# Side-chain replacements in a nanobody directed at aspartate 1-decarboxylase

The target was aspartate 1-decarboxylase.

Target sequence: MILNMLKGKIHRATVTQADLNYMGSITIDKTLIDAAGILENEKVQIVDNNNGARLETYVIPGKRDSGIICLNGAAARLVQPGDEIIIIAYAQIIESEAKTYKPKVVFVNDDNTIKEITNYEFNE

Starting nanobody, numbered sequentially along the chain: QLQLVESGGGLVQAGGSMRLSCAASGTEEFLLVGWHRQAPGKQRELVAKIVDDRTKYDDSVKGRFTISRDNTKNTVYLQMNSLKVEDTAVYYCAAIVKPGGDERYWGQGTQVTVSS

Folding the sequences together gives this model.
């Protein structure tokens, strides 16, 4: 059995720009996506904590340490600059490997710098 | 080359007020601006941010500090009221700007000293 498992997550990032006049995508600071194990052109799910919107798009790397989080194209109609979002990548993993798989969860500060990188399993 | 020009800072008595300013050297538009501070022996911490007109504050300064922007002057301000001795730190402006919106820039920092 092949399962869809959490691969990586960027937790509570701030949207810096929403650009309606570009192709549908999300541009993400490359330092963040590298820390989360997310690749260029990889499909991600976006959850907006401010309005509850949930969408899927693909990743364009932004410059390292820029802090950029920009939703482009039609995705820009669902979010506003300043919104708090969660960026989620899933992977298809065979069940035997999924049992020991550890995702990369990136917690960010309010300026989109890395606060902490951990596995999804965490305590207070 | 883009420069963030900080002004303000200095010595102030506890309970007093002070306003810091941060301006981009050209026609750059601010995408995200943060005010950070670093007290002696402490890590640098973000105390306030602004994206468009939306603001967020660290709990330690909420209700006392106000971040705002004047797009006509391409300037961001930090109004600091009811200052406490523990607010003593070097304050830094950091910004993500357009054009060049794939880069973060830092100011040089300004000392704020709150005396009891």
């Amino acid at each position: 059995m092949i399962l869809n498992m959490l691969k990586g997550k960027i937790h509570r990032a701030t949207v810096t720009q929403a650009d309606l006049n570009y192709m549908g995508s999300i541009t993400i600071d490359k330092t963040l996506i590298d820390a989360a194990g997310i690749l260029e052109n990889e499909k991600v799910q976006i959850v907006d904590n401010n309005n509850g919107a949930r969408l899927e798009t693909y990743v364009i790397p932004g410059k390292r340490d820029s802090g950029i989080i920009c939703l482009n194209g039609a995705a820009a109609r669902l979010v506003q600059p300043g919104d708090e979002i969660i960026i989620i990548a899933y992977a298809q993993i065979i069940e035997s490997e999924a049992k020991t798989y550890k995702p990369k969860v990136v917690f960010v500060n309010d300026d989109n710098t890395i606060k902490e990188i951990t596995n999804y399993e965490f305590n207070e | 080359q883009l420069q963030l020009v900080e002004s303000g800072g200095g010595l102030v008595q506890a309970g007093g007020s002070m306003r810091l300013s941060c301006a981009a050297s050209g026609t750059e538009e601010f995408l995200l601006v943060g005010w950070h501070r670093q007290a002696p022996g402490k890590q640098r911490e973000l105390v306030a941010k602004i994206v468009d007109d939306r603001t967020k504050y660290d709990d330690s300064v909420k209700g006392r500090f106000t971040i705002s922007r004047d797009n006509t002057k391409n300037t961001v301000y930090l109004q600091m009221n009811s200052l406490k001795v523990e607010d003593t730190a070097v304050y830094y402006c950091a910004a993500i700007v357009k054009p060049g919106g794939d880069e973060r820039y830092w100011g040089q920092g300004t000392q704020v000293t709150v005396s009891s």

All structures and outcomes described here were computed, and none was measured experimentally.

## Step 1: R54Y

The R54Y variant's affinity for the target was estimated to be far lower than that of the starting design, the initial baseline. In the binder's CDR2, Arg54 had formed a salt bridge with target Asp83 and hydrogen bonds to Gln80 and the backbone of Pro81. With tyrosine, the complex could not be modelled reliably. A neutral phenol probably could not stand in for a charged group that donates several hydrogen bonds.

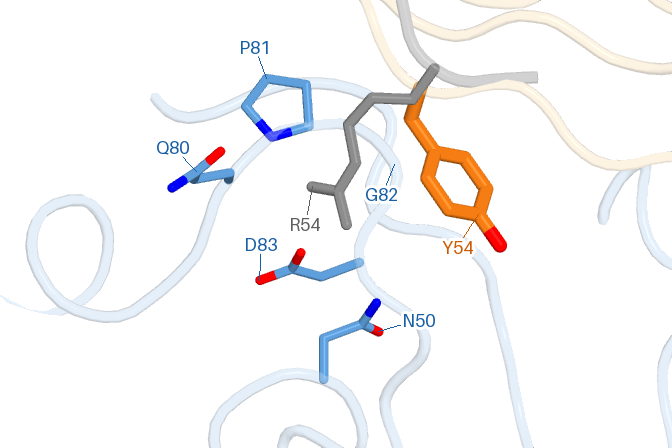
R54Y is shown with the old side chain in gray, the new one in orange, and target residues including Gln80, Pro81 and Asp83 in blue. In every panel, a dashed line is a polar contact in that particular model; the discussion ignores those that don't recur across predictions.

## Step 2: R104N

With R104N, the binder was predicted to grip the target far less well than the baseline. Arg104 of CDR3 had rested against target Ser66 and engaged Asp111 through both a salt bridge and a hydrogen bond to its backbone. The variant had no dependable binding mode, plausibly because asparagine lacks both the charge and the reach.

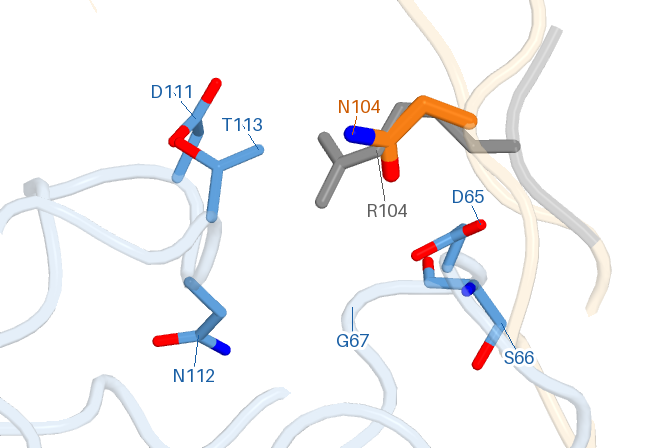
R104N is laid onto the earlier design's pose, near target Asp65, Ser66 and Asp111.

## Step 3: L31H

The binder bearing L31H fell far short of the baseline in predicted binding. Leu31 of CDR1 had only grazed target Thr16 and Gln17, and the variant's placement was uncertain. Such light contacts did not explain so large a loss.

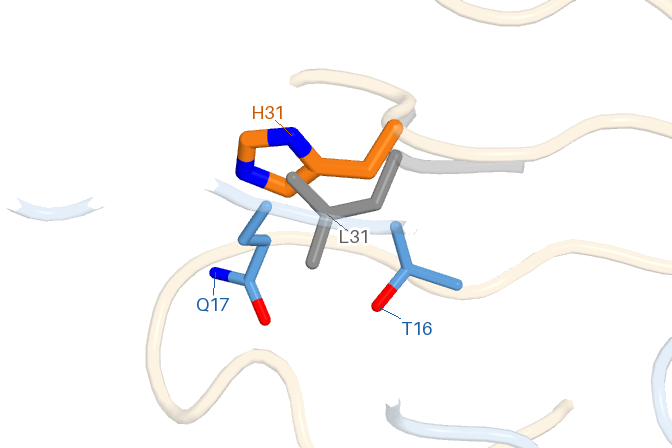
L31H is shown beside target Thr16 and Gln17.

## Step 4: R54N

The computed affinity of the R54N variant lay far below that of the baseline, and no convincing complex emerged. Asparagine can donate hydrogen bonds, but it was probably too short to reach target Gln80 and Pro81 as arginine had, and it offered Asp83 no opposite charge.

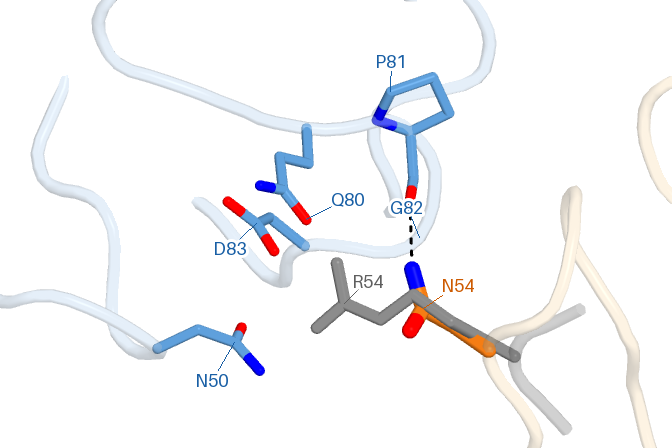
R54N is shown with target Gln80, Pro81 and Asp83.

## Step 5: R54H

With R54H, the binder was expected to hold the target less well than the baseline. Its orientation was again unresolved. Histidine, short and mostly uncharged at neutral pH, was presumably a poor partner for target Asp83. The penalty was smaller than with tyrosine or asparagine, for reasons the contacts did not reveal.

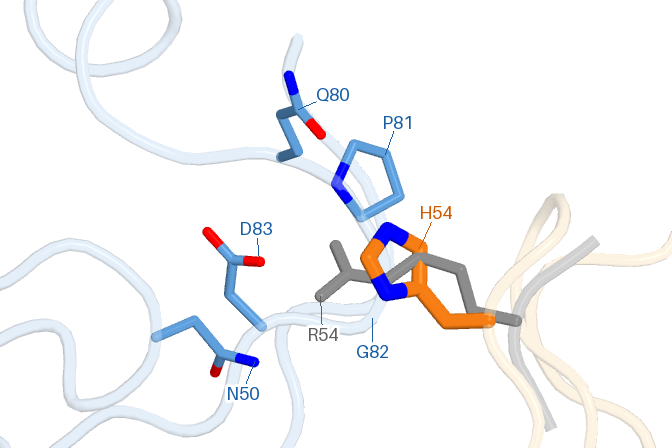
R54H is shown near target Asn50 and the stretch from Gln80 to Asp83.

## Step 6: G101V

The binder bearing G101V was predicted to underperform the baseline by a wide margin. Gly101 of CDR3 had made only glancing contact with target Ile68, and the variant could not be placed with confidence. With so little direct contact to lose, the cost may have come from valine's bulk or its effect on the loop's shape.

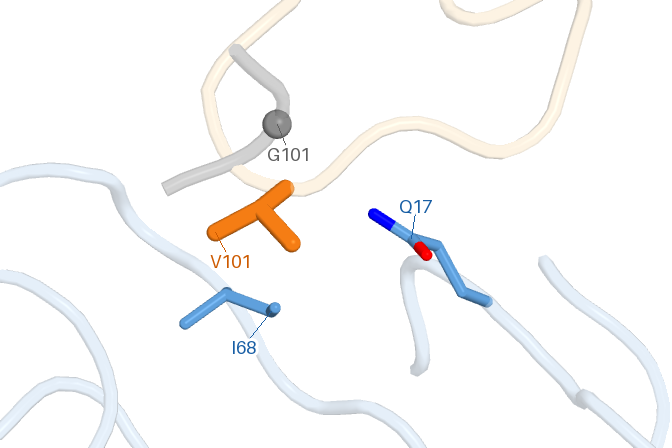
G101V is shown with target Gln17 and Ile68.

## Step 7: G101L

The G101L variant's affinity was estimated to be close to that of the baseline, and the replacement was not kept. Leucine brushed target Lys63 instead of Ile68, while the binder's Asp102 lost its packing against Lys63. Since this larger residue was tolerated, size alone could not explain step 6. Valine's branching next to the backbone was a likelier cause.

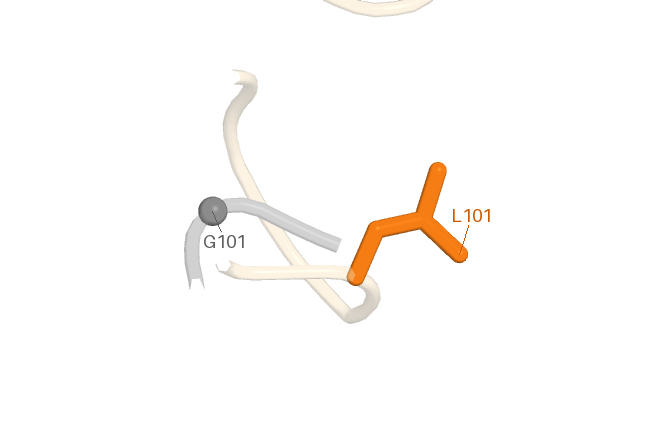
G101L is shown with the old binder laid onto the new pose and no target residue close enough to draw.

## Step 8: R54L

With R54L, the modelled grip on the target was far weaker than the baseline's, and no reliable arrangement was found. Leucine kept some of arginine's aliphatic character but had no polar group for target Gln80, Pro81 or Asp83. This suggested that the position's value lay in the charged tip.

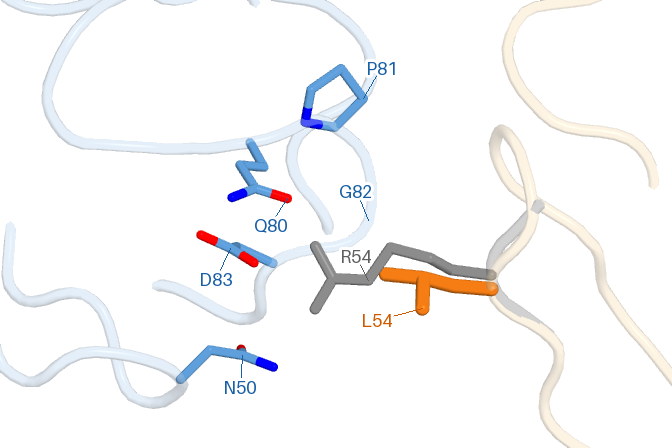
R54L is shown beside target Gln80, Pro81 and Asp83.

## Step 9: R54F

The binder bearing R54F trailed far behind the baseline in predicted binding. Like the other replacements at this position, phenylalanine left the complex ill defined. Its ring supplied bulk, which apparently could not make up for the salt bridge to target Asp83 and the neighbouring hydrogen bonds.

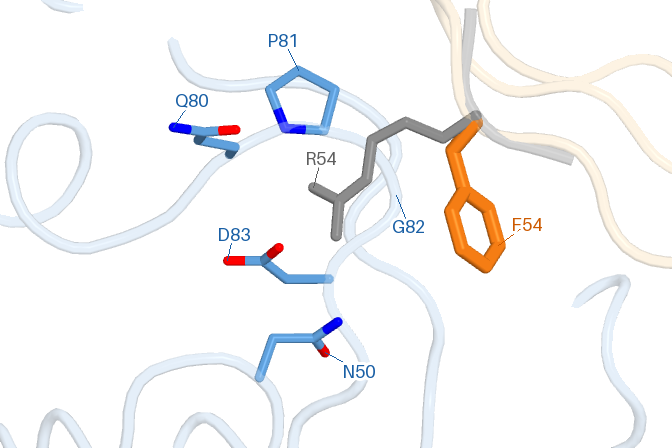
R54F is shown with target Gln80, Gly82 and Asp83.

## Step 10: V51I

The V51I variant's estimated affinity was far lower than the baseline's. Val51 of CDR2 had sat against target Pro81 and Gly82, whereas the variant yielded no trustworthy structure of the complex. Isoleucine is larger by only one methylene group, so the fit against this stretch of target probably left little spare room.

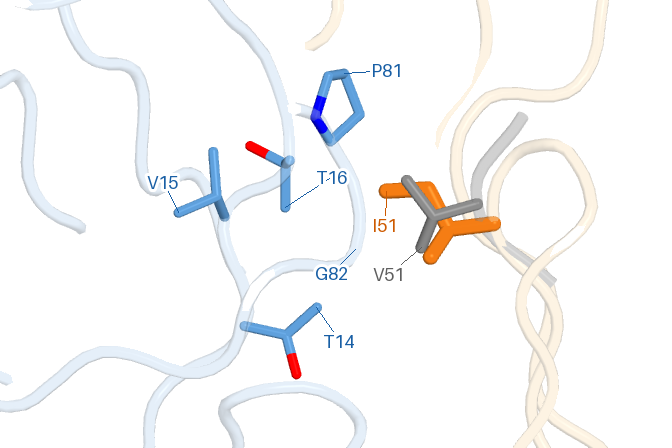
V51I is shown among target Thr14, Val15, Thr16, Pro81 and Gly82.

## Step 11: D102G

With D102G, the binder was predicted to grip the target far better, and this variant became the baseline. Asp102 of CDR3 had packed against target Lys63, while glycine only skimmed Lys63, Ser66 and Ile68. Elsewhere, a close approach of like charges, between binder Lys56 and target Arg12, disappeared. Glycine's flexibility may have let the loop and the wider interface settle more comfortably, outweighing the lost packing.

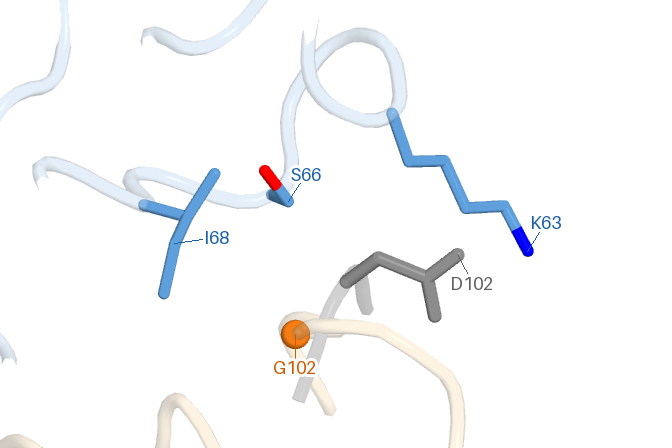
D102G is shown with target Lys63, Ser66 and Ile68.

## Step 12: K98A

The binder bearing K98A was predicted to perform much like the new baseline, and the replacement was not carried forward. Lys98 of CDR3 had lightly touched target Gln17, and alanine made no persistent contact. In this background, the lysine seemed to contribute little.

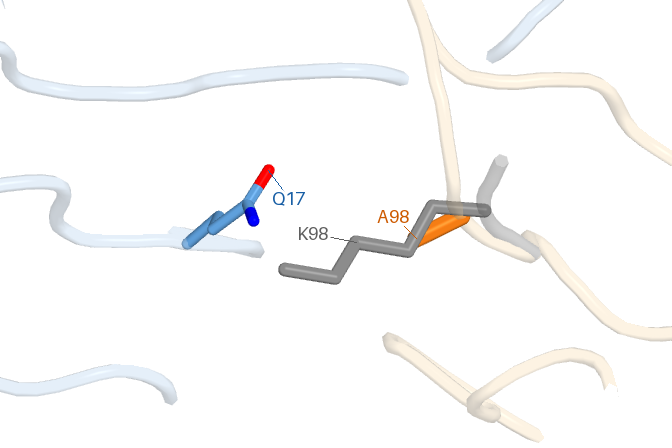
K98A is shown beside target Gln17.

## Step 13: R104K

The R104K variant's affinity was computed to be far below that of the baseline. The binder's Arg104 had by now been hydrogen-bonding to the backbones of both target Asp65 and Asp111, while keeping its salt bridge to Asp111 and its packing against Ser66. Lysine preserved the charge, yet gave no well-defined complex. The site therefore seemed to need arginine's broad guanidinium group, which can bridge separate acceptors.

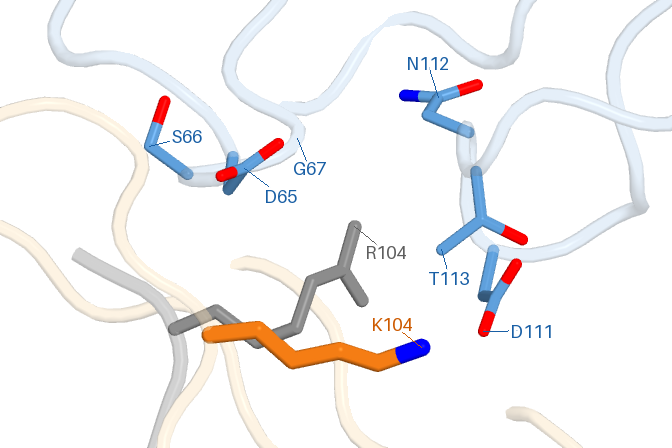
R104K is laid onto the earlier design's pose, with target Asp65, Ser66 and Asp111 nearby.

## Step 14: R104S

With R104S, the binder's expected hold on the target was far poorer than the baseline's, and its position could not be established. Small, neutral serine was unlikely to span target Asp65 and Asp111, in keeping with the results for asparagine and lysine.

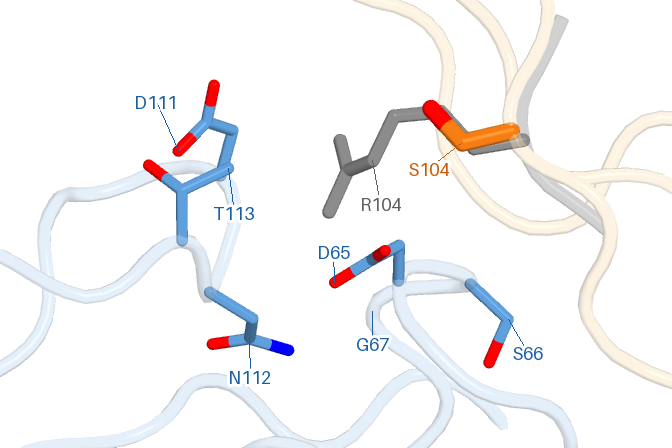
R104S is shown near target Asp65, Ser66 and Asp111.

## Step 15: F30L

The binder bearing F30L outperformed the baseline in predicted binding and took its place. Neither phenylalanine nor leucine at this CDR1 position made lasting contact with the target. Elsewhere, however, binder Asp52 gained packing against target Pro81, binder Ile96 reached target Ile68, and binder Gly101 formed a backbone-to-backbone hydrogen bond with target Lys63. The benefit was probably indirect, perhaps through a change in how the loops were supported.

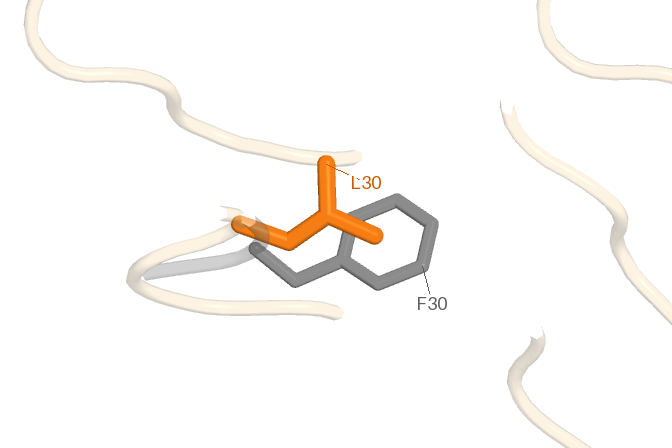
F30L is shown with no target residue near enough to draw.

## Step 16: G102S

The G102S variant's affinity was estimated to be lower than that of the baseline, so glycine stayed. Serine packed against target Ile68, but the contacts just gained by binder Asp52, Ile96 and Gly101 were lost. As with aspartate, a side chain here appeared to gain local contact at the expense of the wider fit.

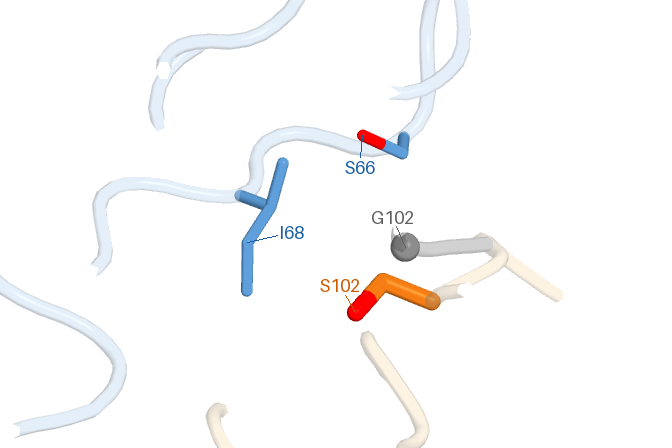
G102S is shown with target Ser66 and Ile68.

## The resulting design and the target's preferences

The best design overall was F30L/D102G, predicted to bind far better than the starting nanobody.

Final sequence: QLQLVESGGGLVQAGGSMRLSCAASGTEELLLVGWHRQAPGKQRELVAKIVDDRTKYDDSVKGRFTISRDNTKNTVYLQMNSLKVEDTAVYYCAAIVKPGGGERYWGQGTQVTVSS

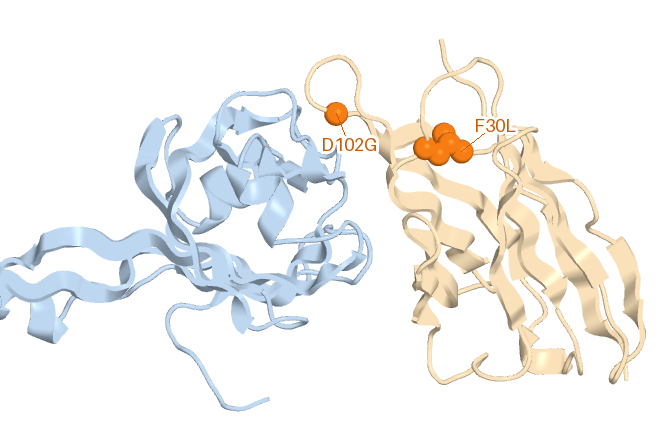
The whole final complex is shown with the target in pale blue, the binder in pale orange and the F30L/D102G replacements as orange spheres.

The predictions favored arginine at binder positions 54 and 104. Arg54 engaged target Gln80, Pro81 and Asp83, while Arg104 linked the backbones of target Asp65 and Asp111, in the final model without its earlier salt bridge. Every replacement tried at either position lowered predicted binding, even lysine at 104. The predictions also preferred compact valine at binder position 51, against target Pro81 and Gly82, and leucine over histidine at 31, beside target Thr16 and Gln17.

Other charged contacts supported the modelled interface. Binder Lys49 and Lys56 paired with target Asp110, and binder Glu103 with target Lys63, although none was varied. Binder Lys98 formed a salt bridge with target Asp19 in the final design, so its earlier tolerance of alanine might not have carried over.

Around these contacts, the predictions favored leucine over phenylalanine at binder position 30 and flexible glycine at 102. They weighed against valine at 101, aspartate or serine at 102, added bulk at 51, and the loss of either arginine.